# Fitting a nanobody around a phenylalanine on a coral CARD protein

A phenylalanine sits in a loop just beyond a cluster of helices in a caspase recruitment domain-containing protein from Scleractinia, the stony corals. That ring and its neighbors formed the site for a 118-residue nanobody. Every structure and binding effect described here was computed, and however plausible, none was measured.

The target sequence, possibly one domain of the protein: MDREERDLISENITQLVEDVIPVDMLPYLPCLTKSDKEKIKCEETNHGSMRAAQELIDRLFRRRNSFRQFIEALCETGCRHLAEQLCPLQFHEGNEQENVIRDERDDRTQGMIVADFSTQIALDDVNQA

The starting nanobody: QVQLQESGGGLVQPGGSLRLSCIASGRTDDVYAMGWFRQVPGKERTFVSGINLWIDTTYYVNSVKGRFTISRDRAKNTVYLQMNSLKPEDTAVYYCAAGDNVTKRTYWGQGTQVTVSS

Modelled complex:
Amino acid sequence: MDREERDLISENITQLVEDVIPVDMLPYLPCLTKSDKEKIKCEETNHGSMRAAQELIDRLFRRRNSFRQFIEALCETGCRHLAEQLCPLQFHEGNEQENVIRDERDDRTQGMIVADFSTQIALDDVNQA
Amino acid sequence: QVQLQESGGGLVQPGGSLRLSCIASGRTDDVYAMGWFRQVPGKERTFVSGINLWIDTTYYVNSVKGRFTISRDRAKNTVYLQMNSLKPEDTAVYYCAAGDNVTKRTYWGQGTQVTVSS
């Protein structure tokens, strides 16, 4: 799991460890090894659900392609609201030198348009009922 | 490493409809977001609609809400923008965009012209 993804999870850690159902998520997490899954099950049996949630997150941090699987597993286990918090719609400024949205302002303005996308949607358009 | 091909633009009368398509190809496994932007000559490219492909949440700017619908076909790696009740103000070049979670890049299509005129 990359640094930006780990930071995002860490910023939400209190709600995550309270709300997630670690053992129920395991079938949706092929990135975890058998040993990871057994450790998480053991933590739940011995120390309860919040300790198992912390162990789950620690194991996910150590695995490749774990962030997407975690987001999808949250949706599958009744925690869609957490998936939406962790993975809002946004478009990232890439490593390419030229974005096609260039104007007279600097390139950060074009990156901010993409970054501000989620904020603007949240104020105006997100989940419009 | 992601290529986008738009289609479905054209000339339409006010109140008419168009359906835009965007096919993603190449290394698409880490594409988490696709959407549509539009640009009028001399102005900035602005967001129209988007979809998060991991959780299927859709997004719209206020000016198109209720008139435009974004959807996707997972099997075809294709995103659609159904544009109904078109107004002259919707006249623009429409660009498909794709966000890649691994490269942290936004990839762009070449654009398709939408013209709403009598």
């Amino acid at each position: 799991m990359d640094r930006e993804e780990r930071d995002l999870i860490s910023e939400n850690i209190t709600q995550l460890v309270e709300d997630v159902i670690p053992v129920d998520m395991l079938p949706y997490l092929p990135c975890l090894t058998k040993s990871d899954k057994e450790k998480i099950k053991c933590e739940e049996t011995n120390h309860g659900s919040m300790r198992a949630a912390q162990e789950l997150i620690d194991r996910l941090f150590r695995r490749r392609n774990s962030f997407r699987q975690f987001i999808e597993a949250l949706c599958e286990t009744g925690c869609r609201h957490l998936a939406e918090q962790l993975c809002p719609l946004q478009f990232h400024e890439g490593n390419e030198q030229e974005n096609v949205i260039r104007d007279e302002r600097d390139d950060r303005t074009q990156g901010m348009i993409v970054a501000d996308f989620s904020t603007q949607i949240a104020l105006d358009d997100v989940n419009q009922a | 490493q992601v290529q986008l091909q738009e289609s479905g633009g054209g000339l339409v009368q006010p109140g008419g409809s168009l359906r835009l398509s965007c096919i993603a190809s190449g290394r698409t496994d880490d594409v988490y977001a696709m959407g549509w932007f539009r640009q009028v000559p001399g102005k900035e490219r602005t967001f129209v609609s988007g979809i998060n492909l991991w959780i299927d949440t859709t997004y719209y700017v206020n000016s198109v809400k209720g008139r435009f619908t974004i959807s996707r076909d997972r099997a075809k790696n294709t995103v659609y923008l159904q544009m109904n009740s078109l107004k002259p103000e919707d006249t623009a070049v429409y660009y498909c965009a794709a966000g890649d979670n691994v490269t942290k890049r936004t990839y762009w299509g070449q654009g398709t012209q939408v013209t709403v005129s009598s």

Residues are numbered sequentially along each chain, without an antibody numbering scheme. At the start, nanobody A33, F37, A97 and T106 surrounded that phenylalanine, target F91, while W54 and I55 in CDR2 lay against the target's helices. Each design was made from the best one so far, called the template, and compared with it.

## Design 1: G99→S

G99→S in CDR3 was predicted to stabilize the complex. Glycine had only grazed target F91, whereas serine hydrogen-bonded to the backbone of target Q90, a natural partner for a small hydroxyl. The pose shifted, adding a salt bridge from nanobody K104 to target E5 and a hydrogen bond from nanobody W108 to the target's H92 backbone. This became the template.

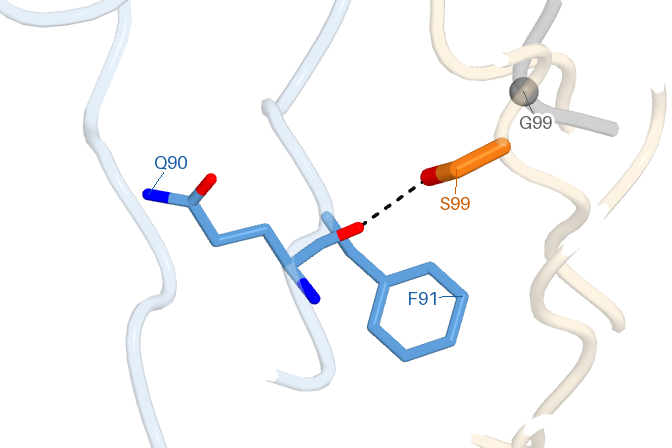
G99→S beside target Q90 and F91, with the old side chain gray, the new one orange and target residues blue. Dashes in these pictures mark polar contacts in a single prediction; the discussion ignores those that don't recur across predictions.

## Design 2: G35→N, A97→V and T106→L

With G35→N in CDR1 and A97→V and T106→L in CDR3, the nanobody was predicted to bind far worse. It took a different pose, in which N35 packed against target F91 but V97 lost alanine's contact with it. L106 kept touching the ring, without threonine's packing and hydrogen bond at target H92. Three larger side chains may have crowded F91, though none can be blamed individually.

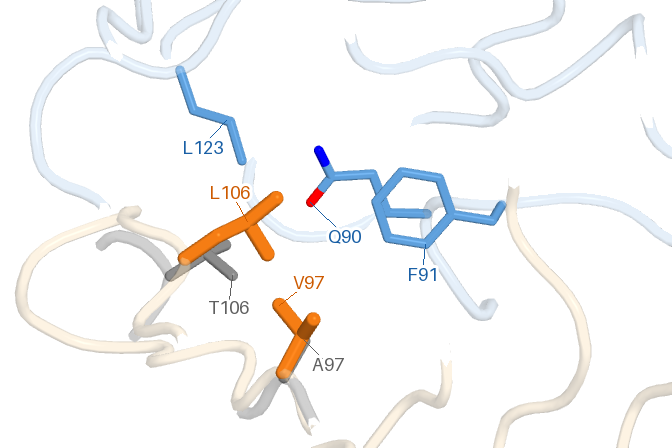
T106→L and A97→V near target Q90, F91 and L123, with the old binder laid onto the new pose.

## Design 3: D29→R, T57→D and A97→Y

Combining D29→R in CDR1, T57→D in CDR2 and A97→Y gave a design far inferior by the score. T57 had hydrogen-bonded to target R80 and E84. In a different pose, D57 formed salt bridges with target R80 and R102 but sat near the like charge of E84. Position 29 stayed at the fringe, and Y97 still met target F91. The new salt bridges evidently did not offset the combined cost.

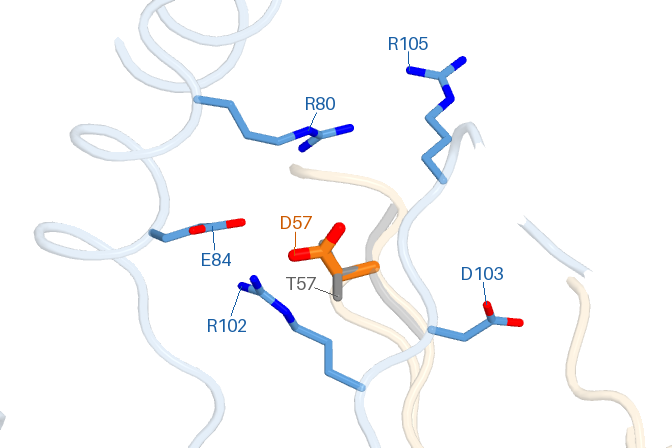
T57→D with target R80, E84 and R102, with the old binder laid onto the new pose.

## Design 4: A33→L, I55→Y and T106→Q

A33→L in CDR1, I55→Y in CDR2 and T106→Q were together predicted to destabilize the complex greatly. In the template, A33 and T106 touched target F91, and I55 rested on target C75, A83 and E84. All three replacements were bulkier, but no reliable pose emerged to show what went wrong.

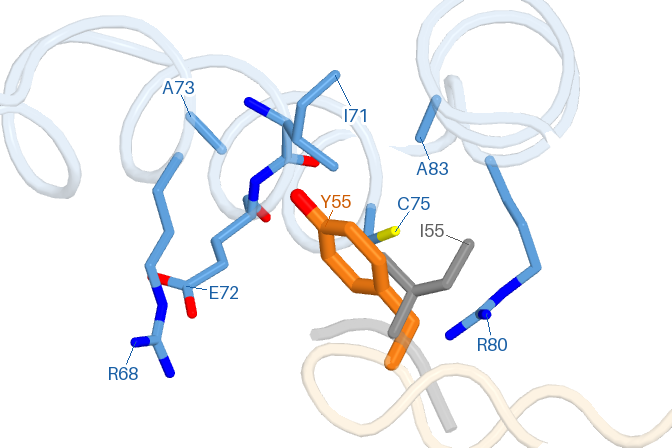
I55→Y near target I71, C75, R80 and A83, with the variant laid onto the earlier design's pose.

## Design 5: S99→F

The S99→F design was inferior by the score. Phenylalanine covered target Q90, F91 and H92 but could not make serine's hydrogen bond to the Q90 backbone. As the pose shifted, the nanobody K104 and W108 contacts gained in design 1 disappeared. A small polar residue seemed to suit this spot better than a broad ring.

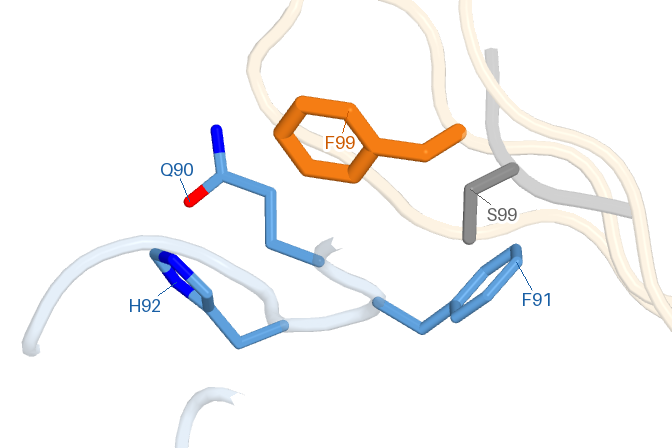
S99→F beside target Q90, F91 and H92.

## Design 6: T106→Y

T106→Y alone was predicted to make binding much worse. Threonine had packed against target F91 and H92 while hydrogen-bonding to the H92 backbone. Tyrosine carries its hydroxyl much farther out and probably could not do both jobs, although the variant had no dependable pose in which to check this.

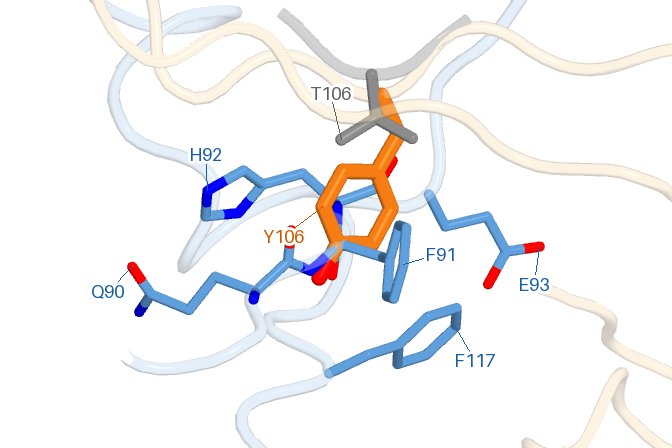
T106→Y near target F91, H92 and E93, with the variant laid onto the earlier design's pose.

## Design 7: Y32→W

In CDR1, Y32→W was predicted to destabilize the complex substantially. Tyrosine had packed on target C87 and hydrogen-bonded to the P88 backbone. Tryptophan spread across target C87, P88 and L89 but lost that bond, and the shifted pose also broke the one between nanobody S99 and target Q90. Holding the loop's backbone apparently mattered more than covering it.

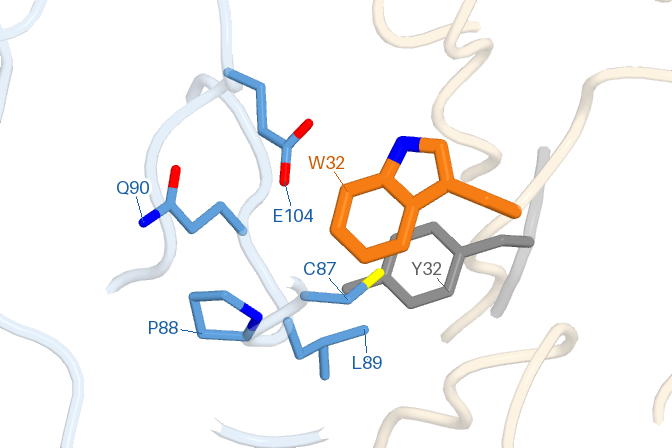
Y32→W beside target C87, P88, L89 and Q90.

## Design 8: T57→D

Tested on its own, T57→D was far inferior by the score. Threonine's hydroxyl can both donate and accept hydrogen bonds, which let it engage target R80 and E84 together. Aspartate formed a salt bridge with R80 but pressed a negative charge against E84. That repulsion may explain the shift in pose, which cost nanobody Y32 and W108 their hydrogen bonds to the target's backbone.

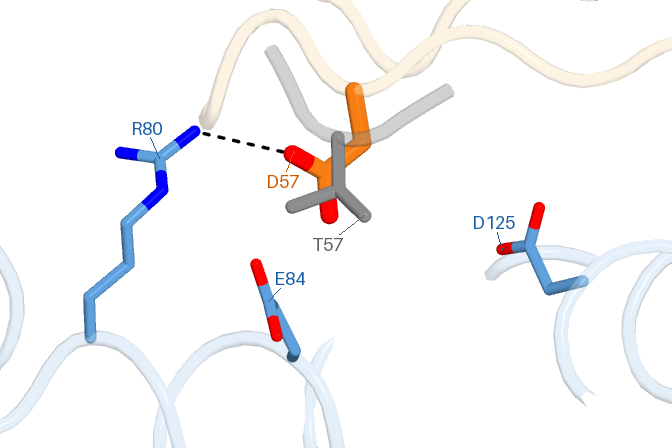
T57→D with target R80, E84 and D125.

## Design 9: Y32→R, Y59→F and T106→I

A nanobody carrying Y32→R, the CDR2 edit Y59→F and T106→I was predicted to bind much worse. Each edit removed a hydroxyl from a residue on the target loop: Y32 had bonded to P88, T106 had bonded to H92, and Y59 had packed on L89. With no trustworthy pose, their effects could not be separated.

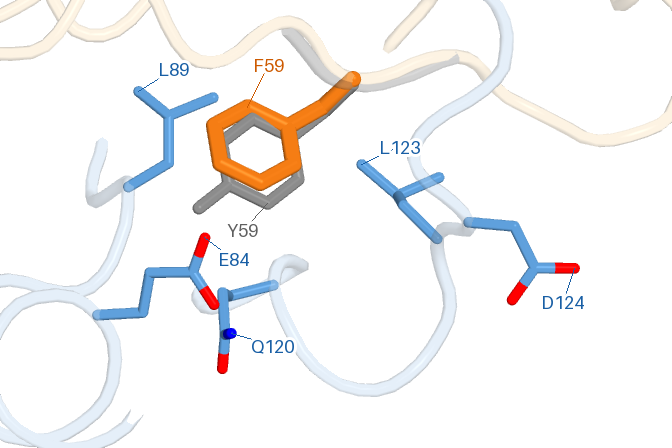
Y59→F near target E84, L89 and L123, with the variant laid onto the earlier design's pose.

## Design 10: Y59→N

Y59→N was predicted to be strongly destabilizing to the complex. Tyrosine's ring had offered a nonpolar face to target L89, while the shorter, polar asparagine only brushed target Q90, F91 and H92 in a shifted pose. Packing of nanobody F37 on target F117 vanished too, suggesting that the ring helped seat the wider interface. The template was still design 1.

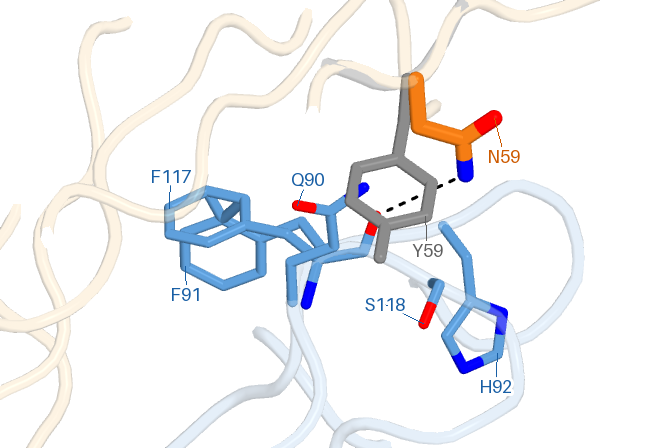
Y59→N near target Q90, F91 and H92, with the old binder laid onto the new pose.

## Design 11: T57→S

The T57→S design was superior by the score. Serine gave up threonine's hydrogen bonds to target R80 and E84 and hardly touched either. However, the pose shifted and nanobody I55 gained packing on target I71 and R80. Dropping a methyl group without adding a charge may have let CDR2 settle against the helices. The edit joined S99 in the template.

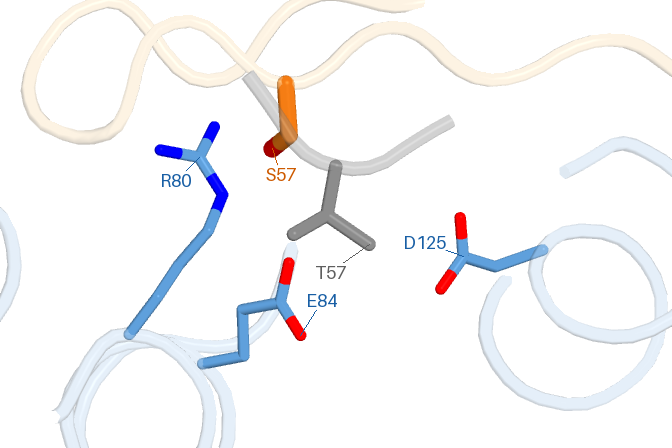
T57→S with target R80, E84 and D125.

## Design 12: A33→G, N101→W and R105→E

A33→G, with N101→W and R105→E in CDR3, was predicted to improve binding. Like asparagine, W101 hydrogen-bonded to target E5, but its large ring also packed on target E5, L8, F67 and C87, a mostly nonpolar patch. G33 largely gave up alanine's contact with target F91, and position 105 had no lasting target contact before or after.

The pose shifted, and nanobody Y32 gained packing on target L89 and a bond to the Q90 backbone, while nanobody K104 lost a salt bridge to target D2. Tryptophan made the most visible addition, but no variant isolated its contribution. All three edits entered the template.

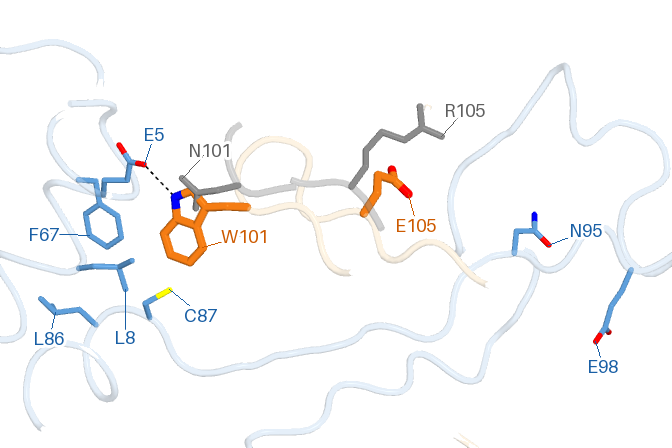
N101→W and R105→E with target E5, L8, F67 and C87.

## Design 13: I51→Q, W54→Y and S57→D

Three CDR2 edits, I51→Q, W54→Y and S57→D, were jointly predicted to destabilize the complex. Position 51 remained in only glancing contact with target L89. Y54 kept tryptophan's packing on target R68 and C87 but no longer reached F67. D57 again paired with target R80 at the price of lying near E84. Both the smaller ring and the repulsion could have contributed.

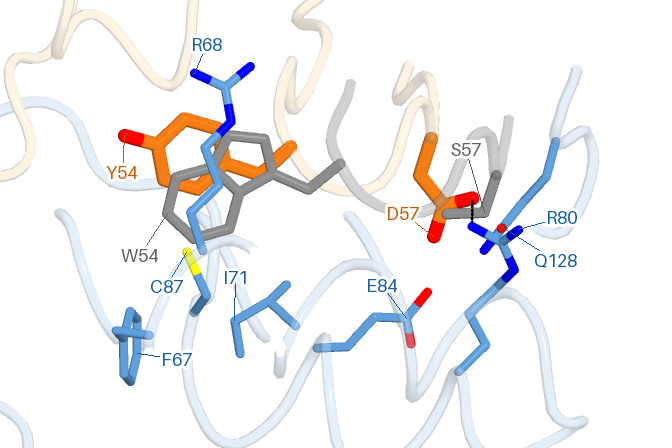
W54→Y and S57→D with target F67, R68, R80, E84 and C87.

## Design 14: I55→L

I55→L was predicted to bind worse than the template. Leucine preserved the backbone hydrogen bond to target R80 and the packing on A83 and E84. It reached target C87 but lost isoleucine's packing on I71, C75 and R80, and nanobody Y32 slipped off C87. The two side chains are isomers, so the position of the branch probably decided the fit.

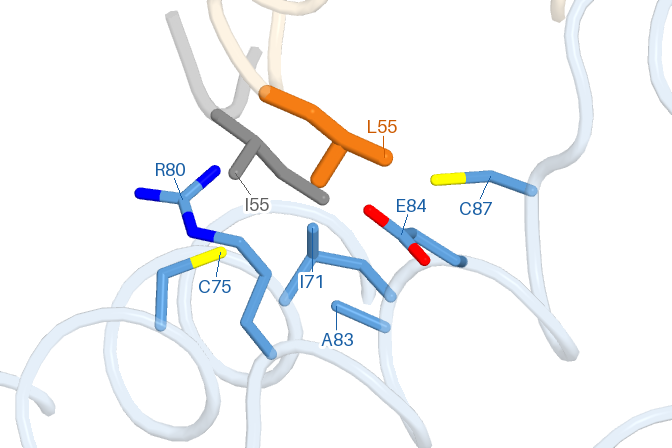
I55→L among target I71, C75, R80, A83, E84 and C87.

## Design 15: K104→D

Reversing a CDR3 charge with K104→D left the design far inferior by the score. By now lysine only skimmed target E4 and H92, and the variant gave no convincing pose, so direct contacts explain little. Aspartate may have been repelled by the target's acidic D2, E4 and E5.

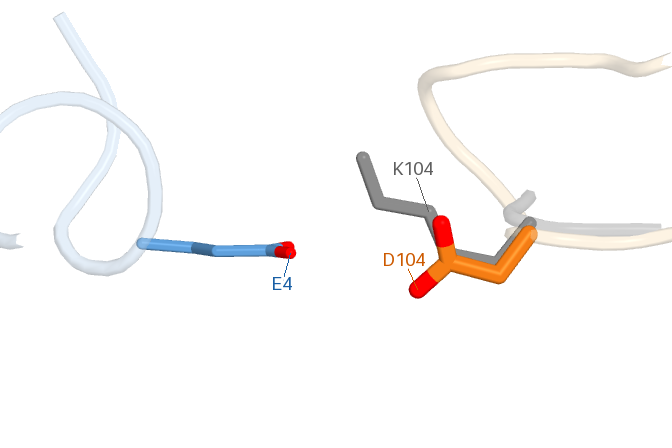
K104→D near target E4, with the variant laid onto the earlier design's pose.

## Design 16: G35→D

With G35→D, predicted binding was far worse. Glycine had lain at the edge of target F91. Aspartate hydrogen-bonded to target Q90 and H92, but in a different pose. Asparagine here had also accompanied a changed pose in design 2, so the ring may need the space that glycine leaves.

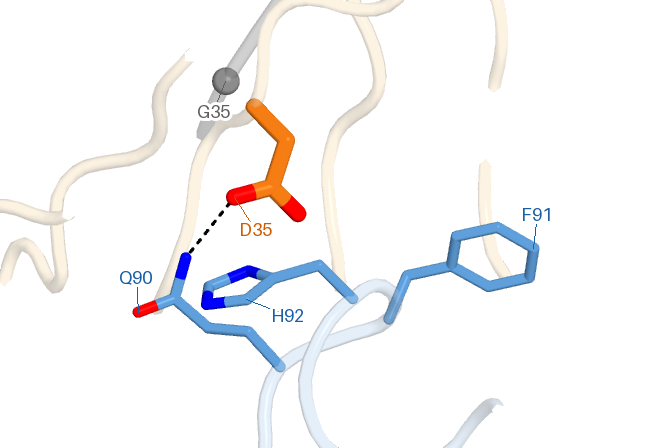
G35→D with target Q90, F91 and H92, with the old binder laid onto the new pose.

## Design 17: A97→D

A97→D was predicted to destabilize the complex. Alanine's methyl group had packed against target F91, whereas aspartate made no sustained target contact. The pose shifted, and nanobody Y32 and W54 both lost their packing on target C87. A carboxylate was probably a poor neighbor for the nonpolar ring.

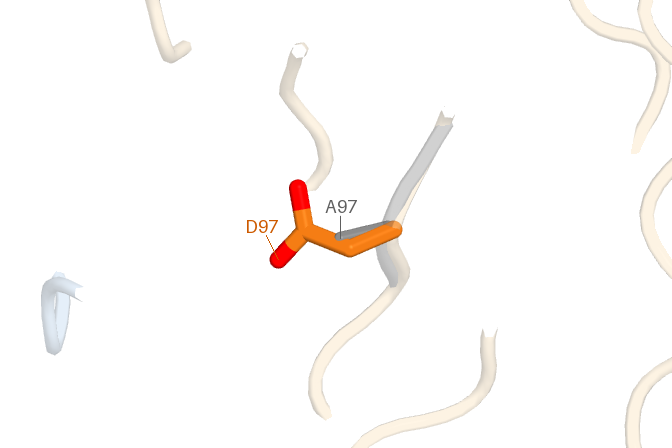
Close-up of A97→D, with no target residue near enough to be drawn.

## The final design

Design 12 was the best overall, carrying A33→G, T57→S, G99→S, N101→W and R105→E. It was predicted to bind far better than the starting nanobody, with a confidently modelled interface.

Its sequence: QVQLQESGGGLVQPGGSLRLSCIASGRTDDVYGMGWFRQVPGKERTFVSGINLWIDSTYYVNSVKGRFTISRDRAKNTVYLQMNSLKPEDTAVYYCAASDWVTKETYWGQGTQVTVSS

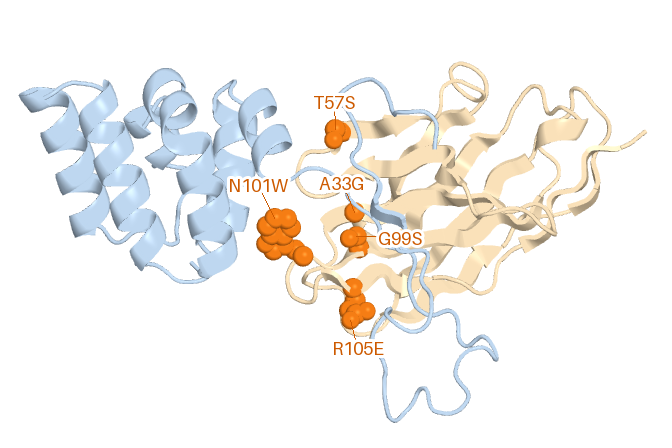
The whole final complex, with the target pale blue, the binder pale orange and side chains that differ from the start as orange spheres.

## What this target wants

Around target F91, the predictions favor compact nanobody residues: glycine at 35, alanine at 97, serine at 99 and threonine at 106, alongside the ring of F37. Nanobody Y32, N52, S99, T106 and W108 hydrogen-bond to the target's backbone between C87 and H92, and tyrosine at 59 covers target L89.

Against the helices, the predictions favor isoleucine at nanobody position 55 and a small, neutral serine at 57. The best design also placed tryptophans at 54 and 101 on target F67 and C87, although neither was tested alone.

The predictions argue against extra bulk around target F91, against trading backbone hydrogen bonds for broader packing, and against aspartate at nanobody positions 35, 57, 97 and 104, where it would lie near either that ring or the target's own acidic residues.